Notebook on nanobody substitutions against the ClpS adapter protein

The target was ClpS, the bacterial ATP-dependent Clp protease adapter protein.

Target sequence: MSDPLIPPDGPPDGTTDVKERTETKVKPPSMYRVVLVNDDFTPREFVVYLLVSIFQKNREEAGRIMLTAHQGGKSVVGVYTYDVATSRVDKARKQAVEAGFPLALYTEEV

Starting nanobody, numbered like the target straight along the chain: QVQLVESGGGLVQAEGSLRLSCLVSGDAFRFAVLGWYRQAPGKQREFVARIRYSGRTDYADSVRGRFTISKDNSKKTLYLQMGSLQPEDTAVYYCRLDFGETYWGQGTQVTVSS

The two are predicted to dock like this:
Amino acid sequence: MSDPLIPPDGPPDGTTDVKERTETKVKPPSMYRVVLVNDDFTPREFVVYLLVSIFQKNREEAGRIMLTAHQGGKSVVGVYTYDVATSRVDKARKQAVEAGFPLALYTEEV
Amino acid sequence: QVQLVESGGGLVQAEGSLRLSCLVSGDAFRFAVLGWYRQAPGKQREFVARIRYSGRTDYADSVRGRFTISKDNSKKTLYLQMGSLQPEDTAVYYCRLDFGETYWGQGTQVTVSS
Repeated sequence: MSDPLIPPDGPPDGTTDVKERTETKVKPPSMYRVVLVNDDFTPREFVVYLLVSIFQKNREEAGRIMLTAHQGGKSVVGVYTYDVATSRVDKARKQAVEAGFPLALYTEEV
Repeated sequence: QVQLVESGGGLVQAEGSLRLSCLVSGDAFRFAVLGWYRQAPGKQREFVARIRYSGRTDYADSVRGRFTISKDNSKKTLYLQMGSLQPEDTAVYYCRLDFGETYWGQGTQVTVSS
């Protein structure tokens, strides 16, 4: 008697595994925009040095980003992968807290 | 890029004094956390003193009351005034700057003879 107690049809519908479907889909990595928010308390020079040191801008780029934030309320610092954006924003926030400034930055998916 | 160059080390008798200097090339000096660390032979590098943007200072217990950290923003120079030196203060002293990243100088030797 070789009648298997196993269901020969197995799971009749393997398409209900949502986790496997999401794991098998490969999409290009999402990119993230880092945004600098203006405030009235953080010195302009600090913002420039932060952009140069942490976000690797040259002085001219950093100055333009700082002035755009000052004039328009916020400015795009750059577009990065998730890990790079998150790491640099974390470093920037820590530096601002250490210096006692209320500087705000955030990320948003592009 | 940030570079740090220490000077002022040397040989001094116990109970003597030295003043270390650290010249910083870089624009972040004013806003950075600046500090002195030291490493004696066969030991790990250890914290000595720190000065923050606000001017607030911290000292290792072993040097409190004997050492004074200070800075001059116009000269981009960090100082360590070391008084009442003892043989256990013998070490290579390193300048450190923290602004986003951490930067170290090459170190300057301080030797305190009994």

Every structure and every outcome below came from a structure prediction model; nothing was measured at the bench.

The first mutant carried F99L, in CDR3, and the substitution was predicted to be strongly advantageous. In the starting design, F99 packed against the target's F46, Y49, L50, S53 and Q95, and its backbone hydrogen-bonded to S53. L99 kept only Y49 and Q95, with its backbone now bonded to E98. The whole pose shifted: the binder's Y53 gained P43 and a hydrogen bond to E45, while D27 lost a salt bridge with R59. The contacts alone do not explain so large a gain. F99L was carried forward into the working design.

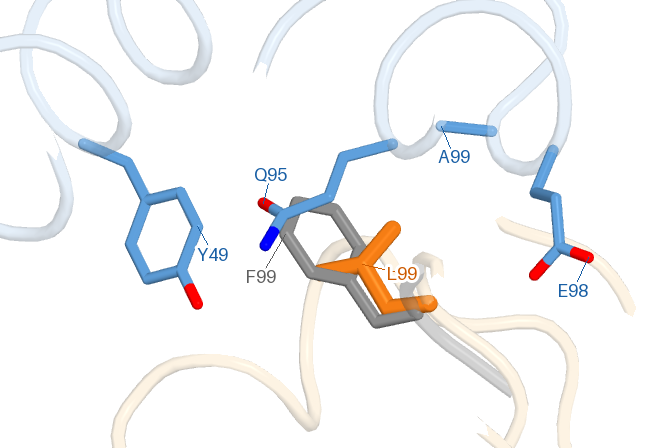
Close-up of F99L, with the old binder laid onto the new pose: old side chain gray, new one orange, and target residues Y49, Q95, E98 and A99 blue. In every panel, a dashed line is a polar contact in that particular model; the discussion ignores those that don't recur across predictions.

Next came D27E + F31N + L99W + G100R, a combination predicted to be severely damaging. In the working design, D27 and F31 of CDR1 both lay on Y49, F31 also covering E45 and F46; L99 sat on Y49 and Q95, and the backbone of G100 bonded to K94 and E98. The model could not settle on a docking for the mutant, so its new contacts are unknown. Asparagine is a poor stand-in for an aromatic ring on a greasy surface, which may have contributed, but four changes at once leave the blame unassigned. The working design stayed as it was.

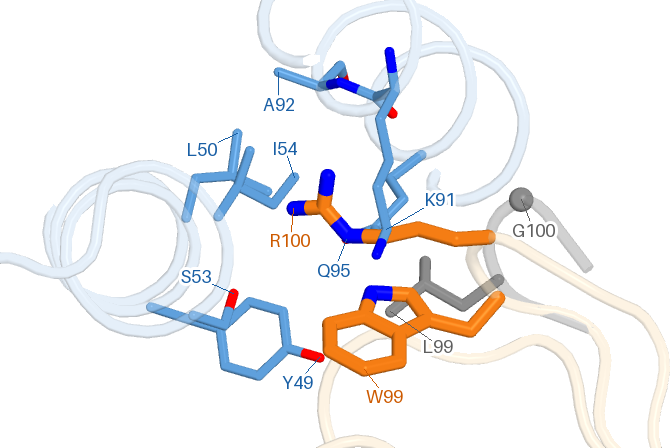
Close-up of L99W and G100R, with the mutant laid onto the earlier design's pose and target residues Y49, L50, S53, I54, K91, A92 and Q95 drawn.

Y53T, in CDR2, was expected to hurt badly. Y53 had rested on the target's P43 and F101 and hydrogen-bonded to E45. Threonine has no ring and is much shorter, so it probably could not replace that reach in this pose. No dependable docking emerged, and the substitution was dropped.

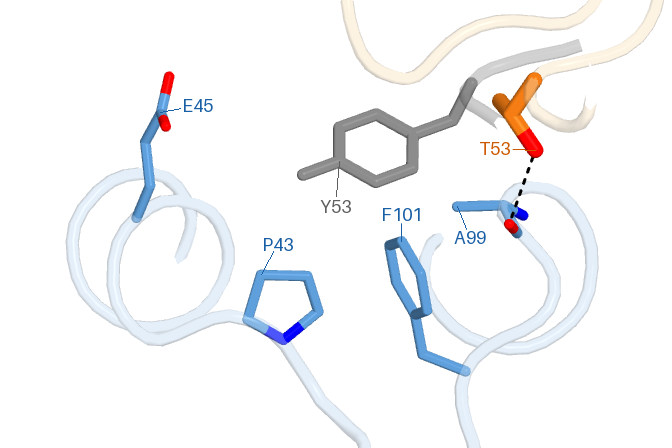
Close-up of Y53T, with target residues P43, E45, A99 and F101 drawn.

G100L, in CDR3, brought another large predicted loss. G100 had met the target through its backbone alone, bonding to K94 and E98. Leucine adds a bulky side chain where there was none, and that bulk may have kept the backbone from coming close. The mutant's placement was too uncertain to read, and glycine was kept.

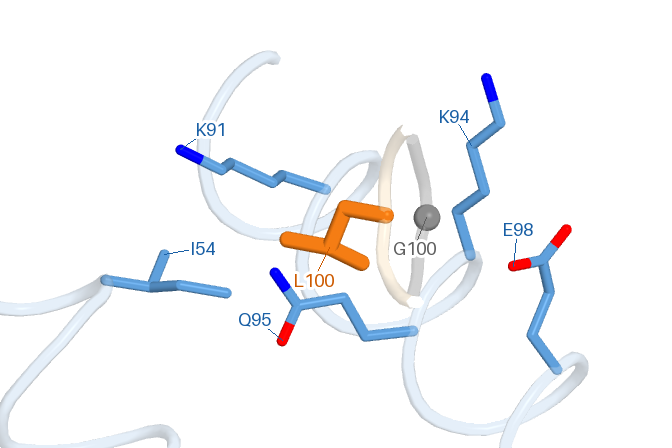
Close-up of G100L, with the mutant laid onto the earlier design's pose and target residues I54, K91, K94, Q95 and E98 drawn.

D98Y was likewise predicted to be severely damaging, although its own contacts looked improved. D98, in CDR3, had sat near the target's E98, negative beside negative. Y98 removed that clash of charge, packed on E98 and hydrogen-bonded to it. But the pose shifted, and the neighboring L99 lost its backbone bond to E98. That lost bond may be part of the cost; the contacts do not settle it. The working design kept D98.

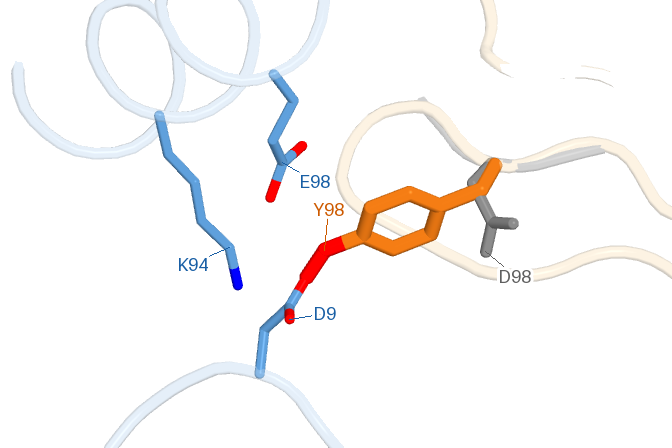
Close-up of D98Y, with the old binder laid onto the new pose and target residues D9, K94 and E98 drawn.

D27F, in CDR1, was another substitution with a large predicted loss. D27 had lain against the target's Y49. Phenylalanine could in principle stack on that ring, but it is bulkier and gives up the negative charge, and either change might have upset the docking. The model offered no reliable pose to tell them apart, and D27 remained.

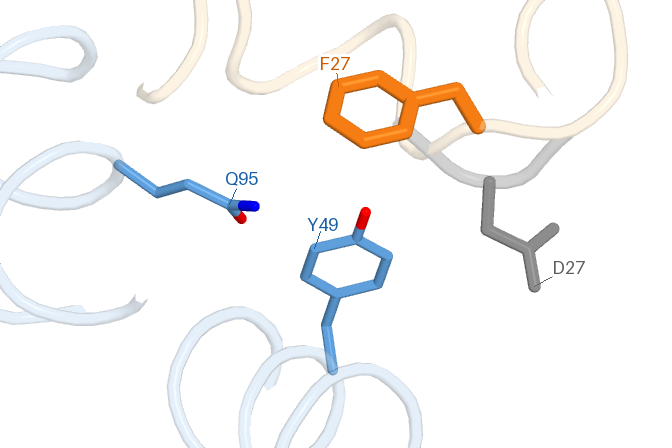
Close-up of D27F, with target residues Y49 and Q95 drawn.

E101D, near the end of CDR3, was predicted to be tolerated, with essentially no change. E101 had only grazed the target's E98 in this pose, and D101 held no steady contact at all. Aspartate keeps the negative charge on a slightly shorter side chain, so a neutral result is unsurprising. With no gain to carry forward, the working design kept E101.

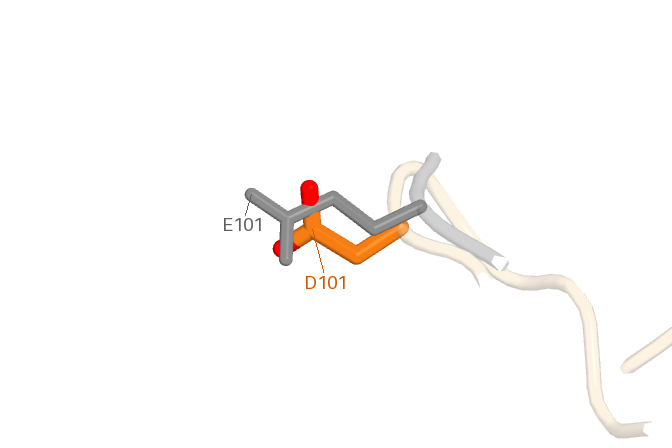
Close-up of E101D, with no target residue close enough to be drawn.

A28Q + Y53W + D98N + G100R was predicted to be severely damaging as a group. A28 had made slight contact with Y49, Y53 had held P43, F101 and E45, D98 had sat near E98, and G100 had bonded to K94 and E98 through its backbone. None of the replacements could be placed with confidence. Arginine at 100 adds far more bulk than glycine, a plausible problem, but the group does not isolate it. All four substitutions were left behind.

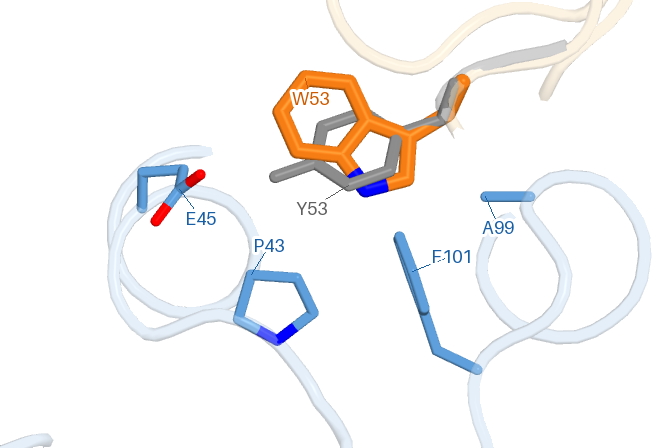
Close-up of Y53W, with the mutant laid onto the earlier design's pose and target residues P43, E45, A99 and F101 drawn.

E101M gave a plain predicted loss. Like D101, M101 had no steady partner on the target, but here the backbone bond from L99 to the target's E98 also disappeared. Methionine removes the charge that aspartate had preserved, which may be why the two substitutions fared differently. E101 stayed.

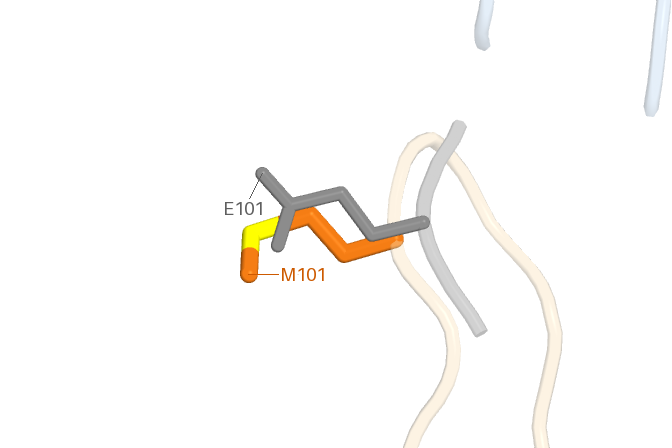
Close-up of E101M, with no target residue close enough to be drawn.

D98F was also expected to hurt, plainly though less drastically than D98Y. F98 packed on the target's E98 and took away the like charge, yet L99 again lost its backbone bond to E98, and Y53 lost its hydrogen bond to E45. A ring gained at 98 apparently did not make up for contacts lost around it. D98 was retained.

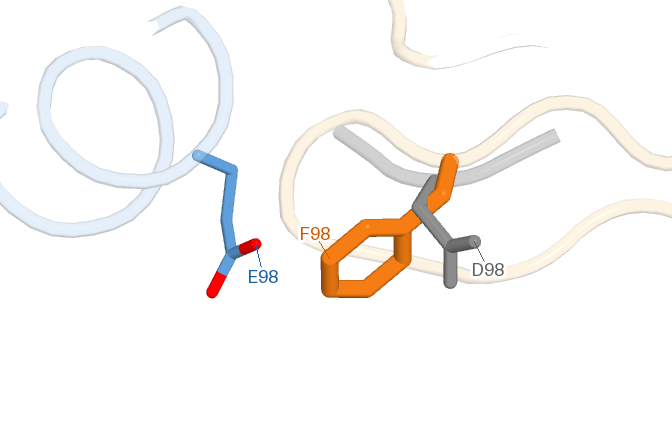
Close-up of D98F, with target residue E98 drawn.

L99A was predicted to be severely damaging. L99 had packed on Y49 and Q95 while its backbone reached E98. Alanine has little side chain left to cover those two residues, the likeliest reason for the loss, though the mutant's docking was too unsure to confirm it. L99 was kept.

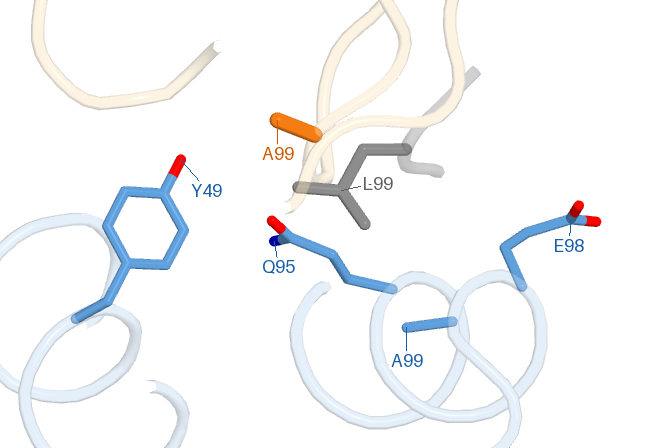
Close-up of L99A, with target residues Y49, Q95, E98 and A99 drawn.

V33L, in CDR1, carried a large predicted loss despite the modest chemical change. V33 had made only light contact with the target's E98; L33 made none that lasted, and L99's backbone bond to E98 was lost as well. The extra length of leucine may have disturbed a close fit. V33 remained in the working design.

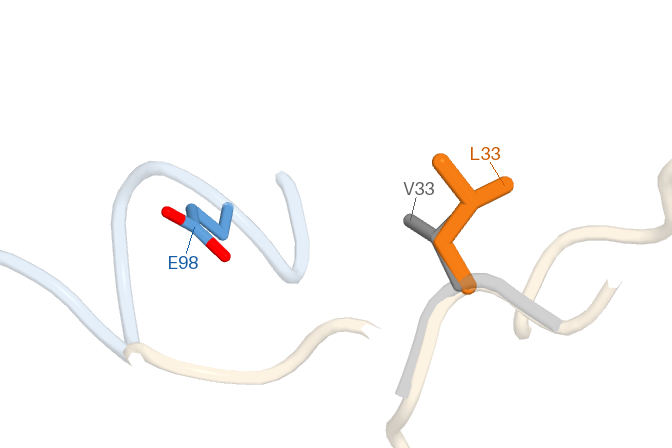
Close-up of V33L, with target residue E98 drawn.

R30S + Y53F + D98S + G100L was, as a set, predicted to be severely damaging. R30 had formed a salt bridge with the target's E45, which serine, being uncharged, cannot do; Y53F removed the hydroxyl from a residue that had bonded to that same E45. The mutant's pose was unresolved. G100L had already been damaging alone, so the other three cannot be judged from this result, and none was adopted.

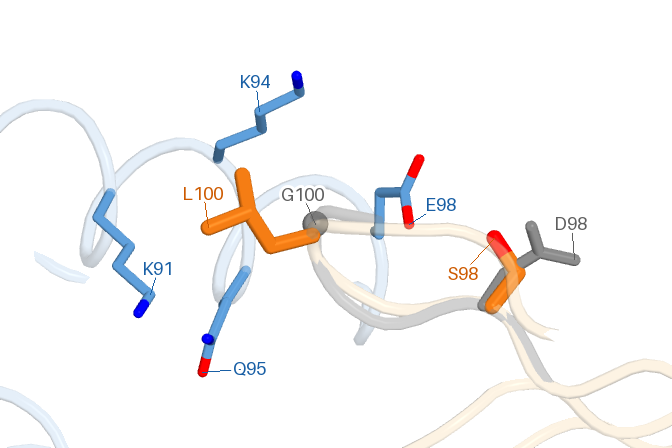
Close-up of G100L and D98S, with the mutant laid onto the earlier design's pose and target residues K91, K94, Q95 and E98 drawn.

F31K + R52N + L99H + G100R met with a large predicted loss too. F31 had covered E45, F46 and Y49, and L99 had covered Y49 and Q95; R52, in CDR2, had no steady contact in this pose. Lysine and histidine are more polar than the residues they replaced, a doubtful match for the aromatic F46 and Y49. With no trustworthy docking, the shares of the four substitutions stayed unknown, and the working design was unchanged.

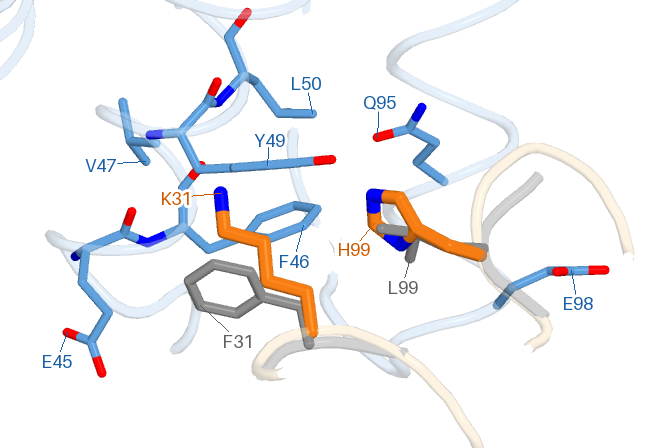
Close-up of L99H and F31K, with the mutant laid onto the earlier design's pose and target residues E45, F46, V47, Y49, L50, Q95 and E98 drawn.

L99M was predicted to be severely damaging, even though M99 added F46 to its packing on Y49 and Q95. The backbone bond to E98 was gone, as was Y53's hydrogen bond to E45. Those two losses may have outweighed the extra packing. Leucine stayed at 99.

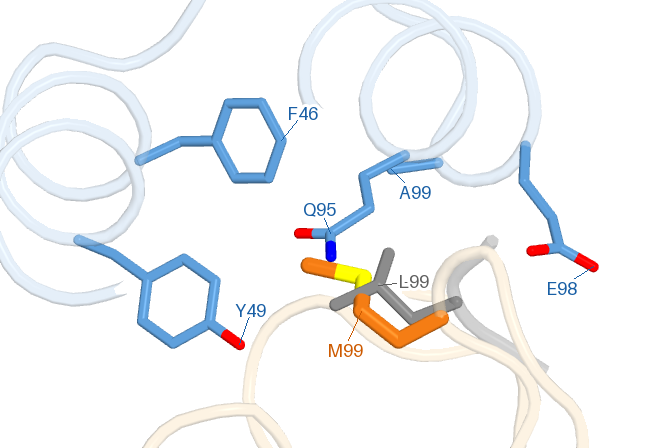
Close-up of L99M, with target residues F46, Y49, Q95, E98 and A99 drawn.

Y53T + S54N + D98Y + L99F was predicted to be advantageous, a plain gain over the working design, and all four substitutions were carried forward. The pose shifted again. F99 now packed on F46, Y49, L50, S53, I54 and Q95, well beyond the reach of L99. Y98 packed on K94, Q95 and E98, its backbone bonding to Q95. T53 and N54 each paired backbone to backbone with A99, and N54's side chain bonded to the backbone of G100 on the target. V33 now packed on E98 and A99. Y53T and D98Y had each looked harmful alone, so their value probably depends on this new pose; the gain belongs to the group.

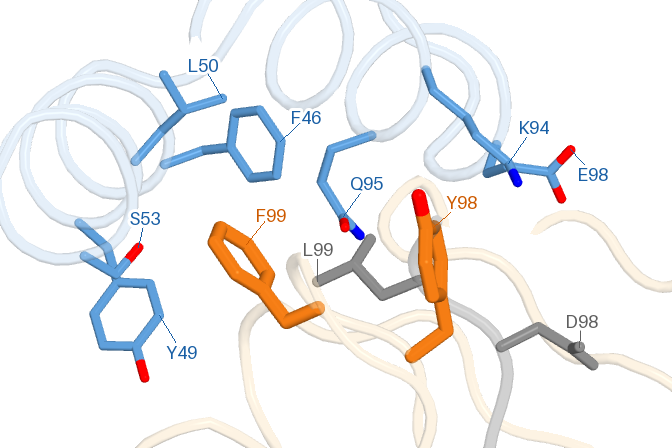
Close-up of L99F and D98Y, with target residues F46, Y49, L50, S53, K94, Q95 and E98 drawn.

F31L + V33H + R50K + G100D, made on this new working design, was expected to hurt badly. F31 had lain on E45, F46 and Y49, V33 on E98 and A99, and the binder's G100 had bonded to Q95 through its backbone; R50 had scarcely met E98. Leucine gives up F31's aromatic ring, and aspartate puts a side chain on glycine, but the mutant's uncertain pose cannot say which mattered. Nothing was carried forward.

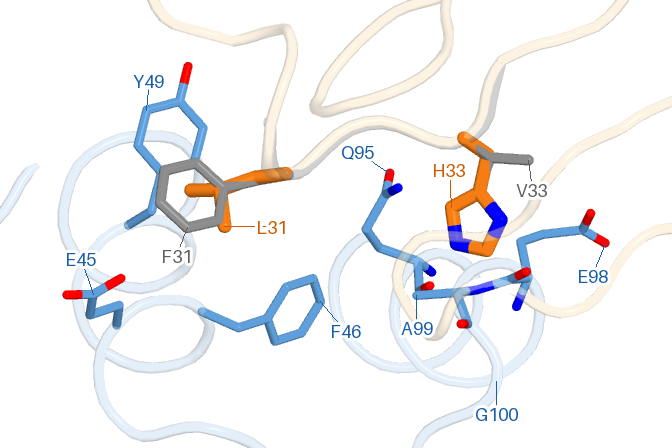
Close-up of F31L and V33H, with the mutant laid onto the earlier design's pose and target residues E45, F46, Y49, Q95, E98, A99 and G100 drawn.

V33A alone brought a large predicted loss. A33 still touched E98 but no longer A99. Around it, R52 exchanged its salt bridge with E98 for a bond to the backbone of V97, the binder's R96 took up a salt bridge with E98, and F99 let go of F46 and I54. The smaller side chain probably left a gap that loosened its neighbors. V33 stayed.

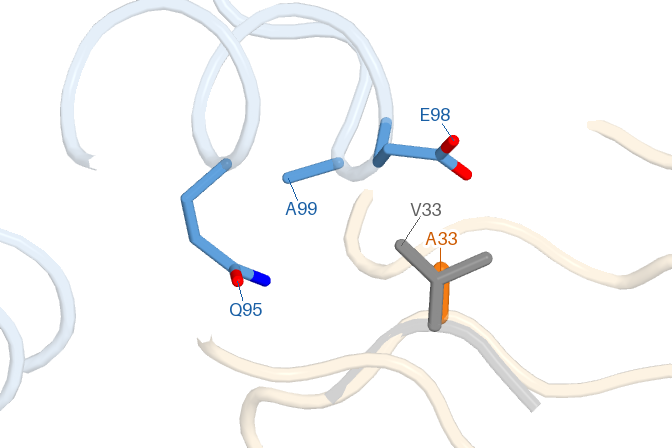
Close-up of V33A, with target residues Q95, E98 and A99 drawn.

The best design overall was therefore the Y53T + S54N + D98Y + L99F mutant, with a large predicted gain over the starting nanobody. Because L99F restored the original phenylalanine, it differs from the start only by Y53T, S54N and D98Y.

Final sequence: QVQLVESGGGLVQAEGSLRLSCLVSGDAFRFAVLGWYRQAPGKQREFVARIRTNGRTDYADSVRGRFTISKDNSKKTLYLQMGSLQPEDTAVYYCRLYFGETYWGQGTQVTVSS

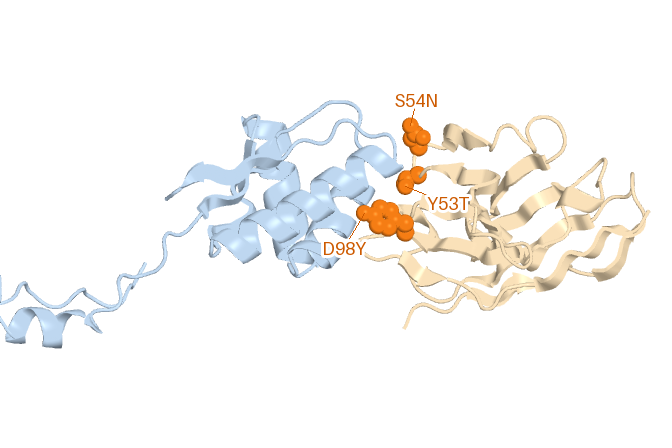
The whole final complex, with the target pale blue, the binder pale orange, and the side chains that differ from the start shown as orange spheres.

For this face of ClpS, the predictions favor a large aromatic side chain at 99, set among F46, Y49, L50, S53, I54 and Q95. Leucine served in an earlier pose, where alanine and methionine did not. They favor F31 over E45, F46 and Y49, though it was replaced only in groups. Position 33 appears to want valine's size: alanine and leucine each hurt, in different poses. Glycine suits 100, where the backbone makes the contact; leucine alone was damaging, and arginine and aspartate appeared only in failed groups.

Charge should complement the target. In the final model, R30 pairs with E45, R52 with E98, and E101 with K91. At 101, aspartate was tolerated and methionine was not, though both were tried before that last pairing was in place. Tyrosine at 98, with threonine and asparagine at 53 and 54, is favored only as part of the winning group, since Y98 and T53 each failed alone in the earlier pose. What the predictions advise against is bulk at 100, a shrunken side chain at 99 or 33, and carrying a verdict on one substitution over to a different pose.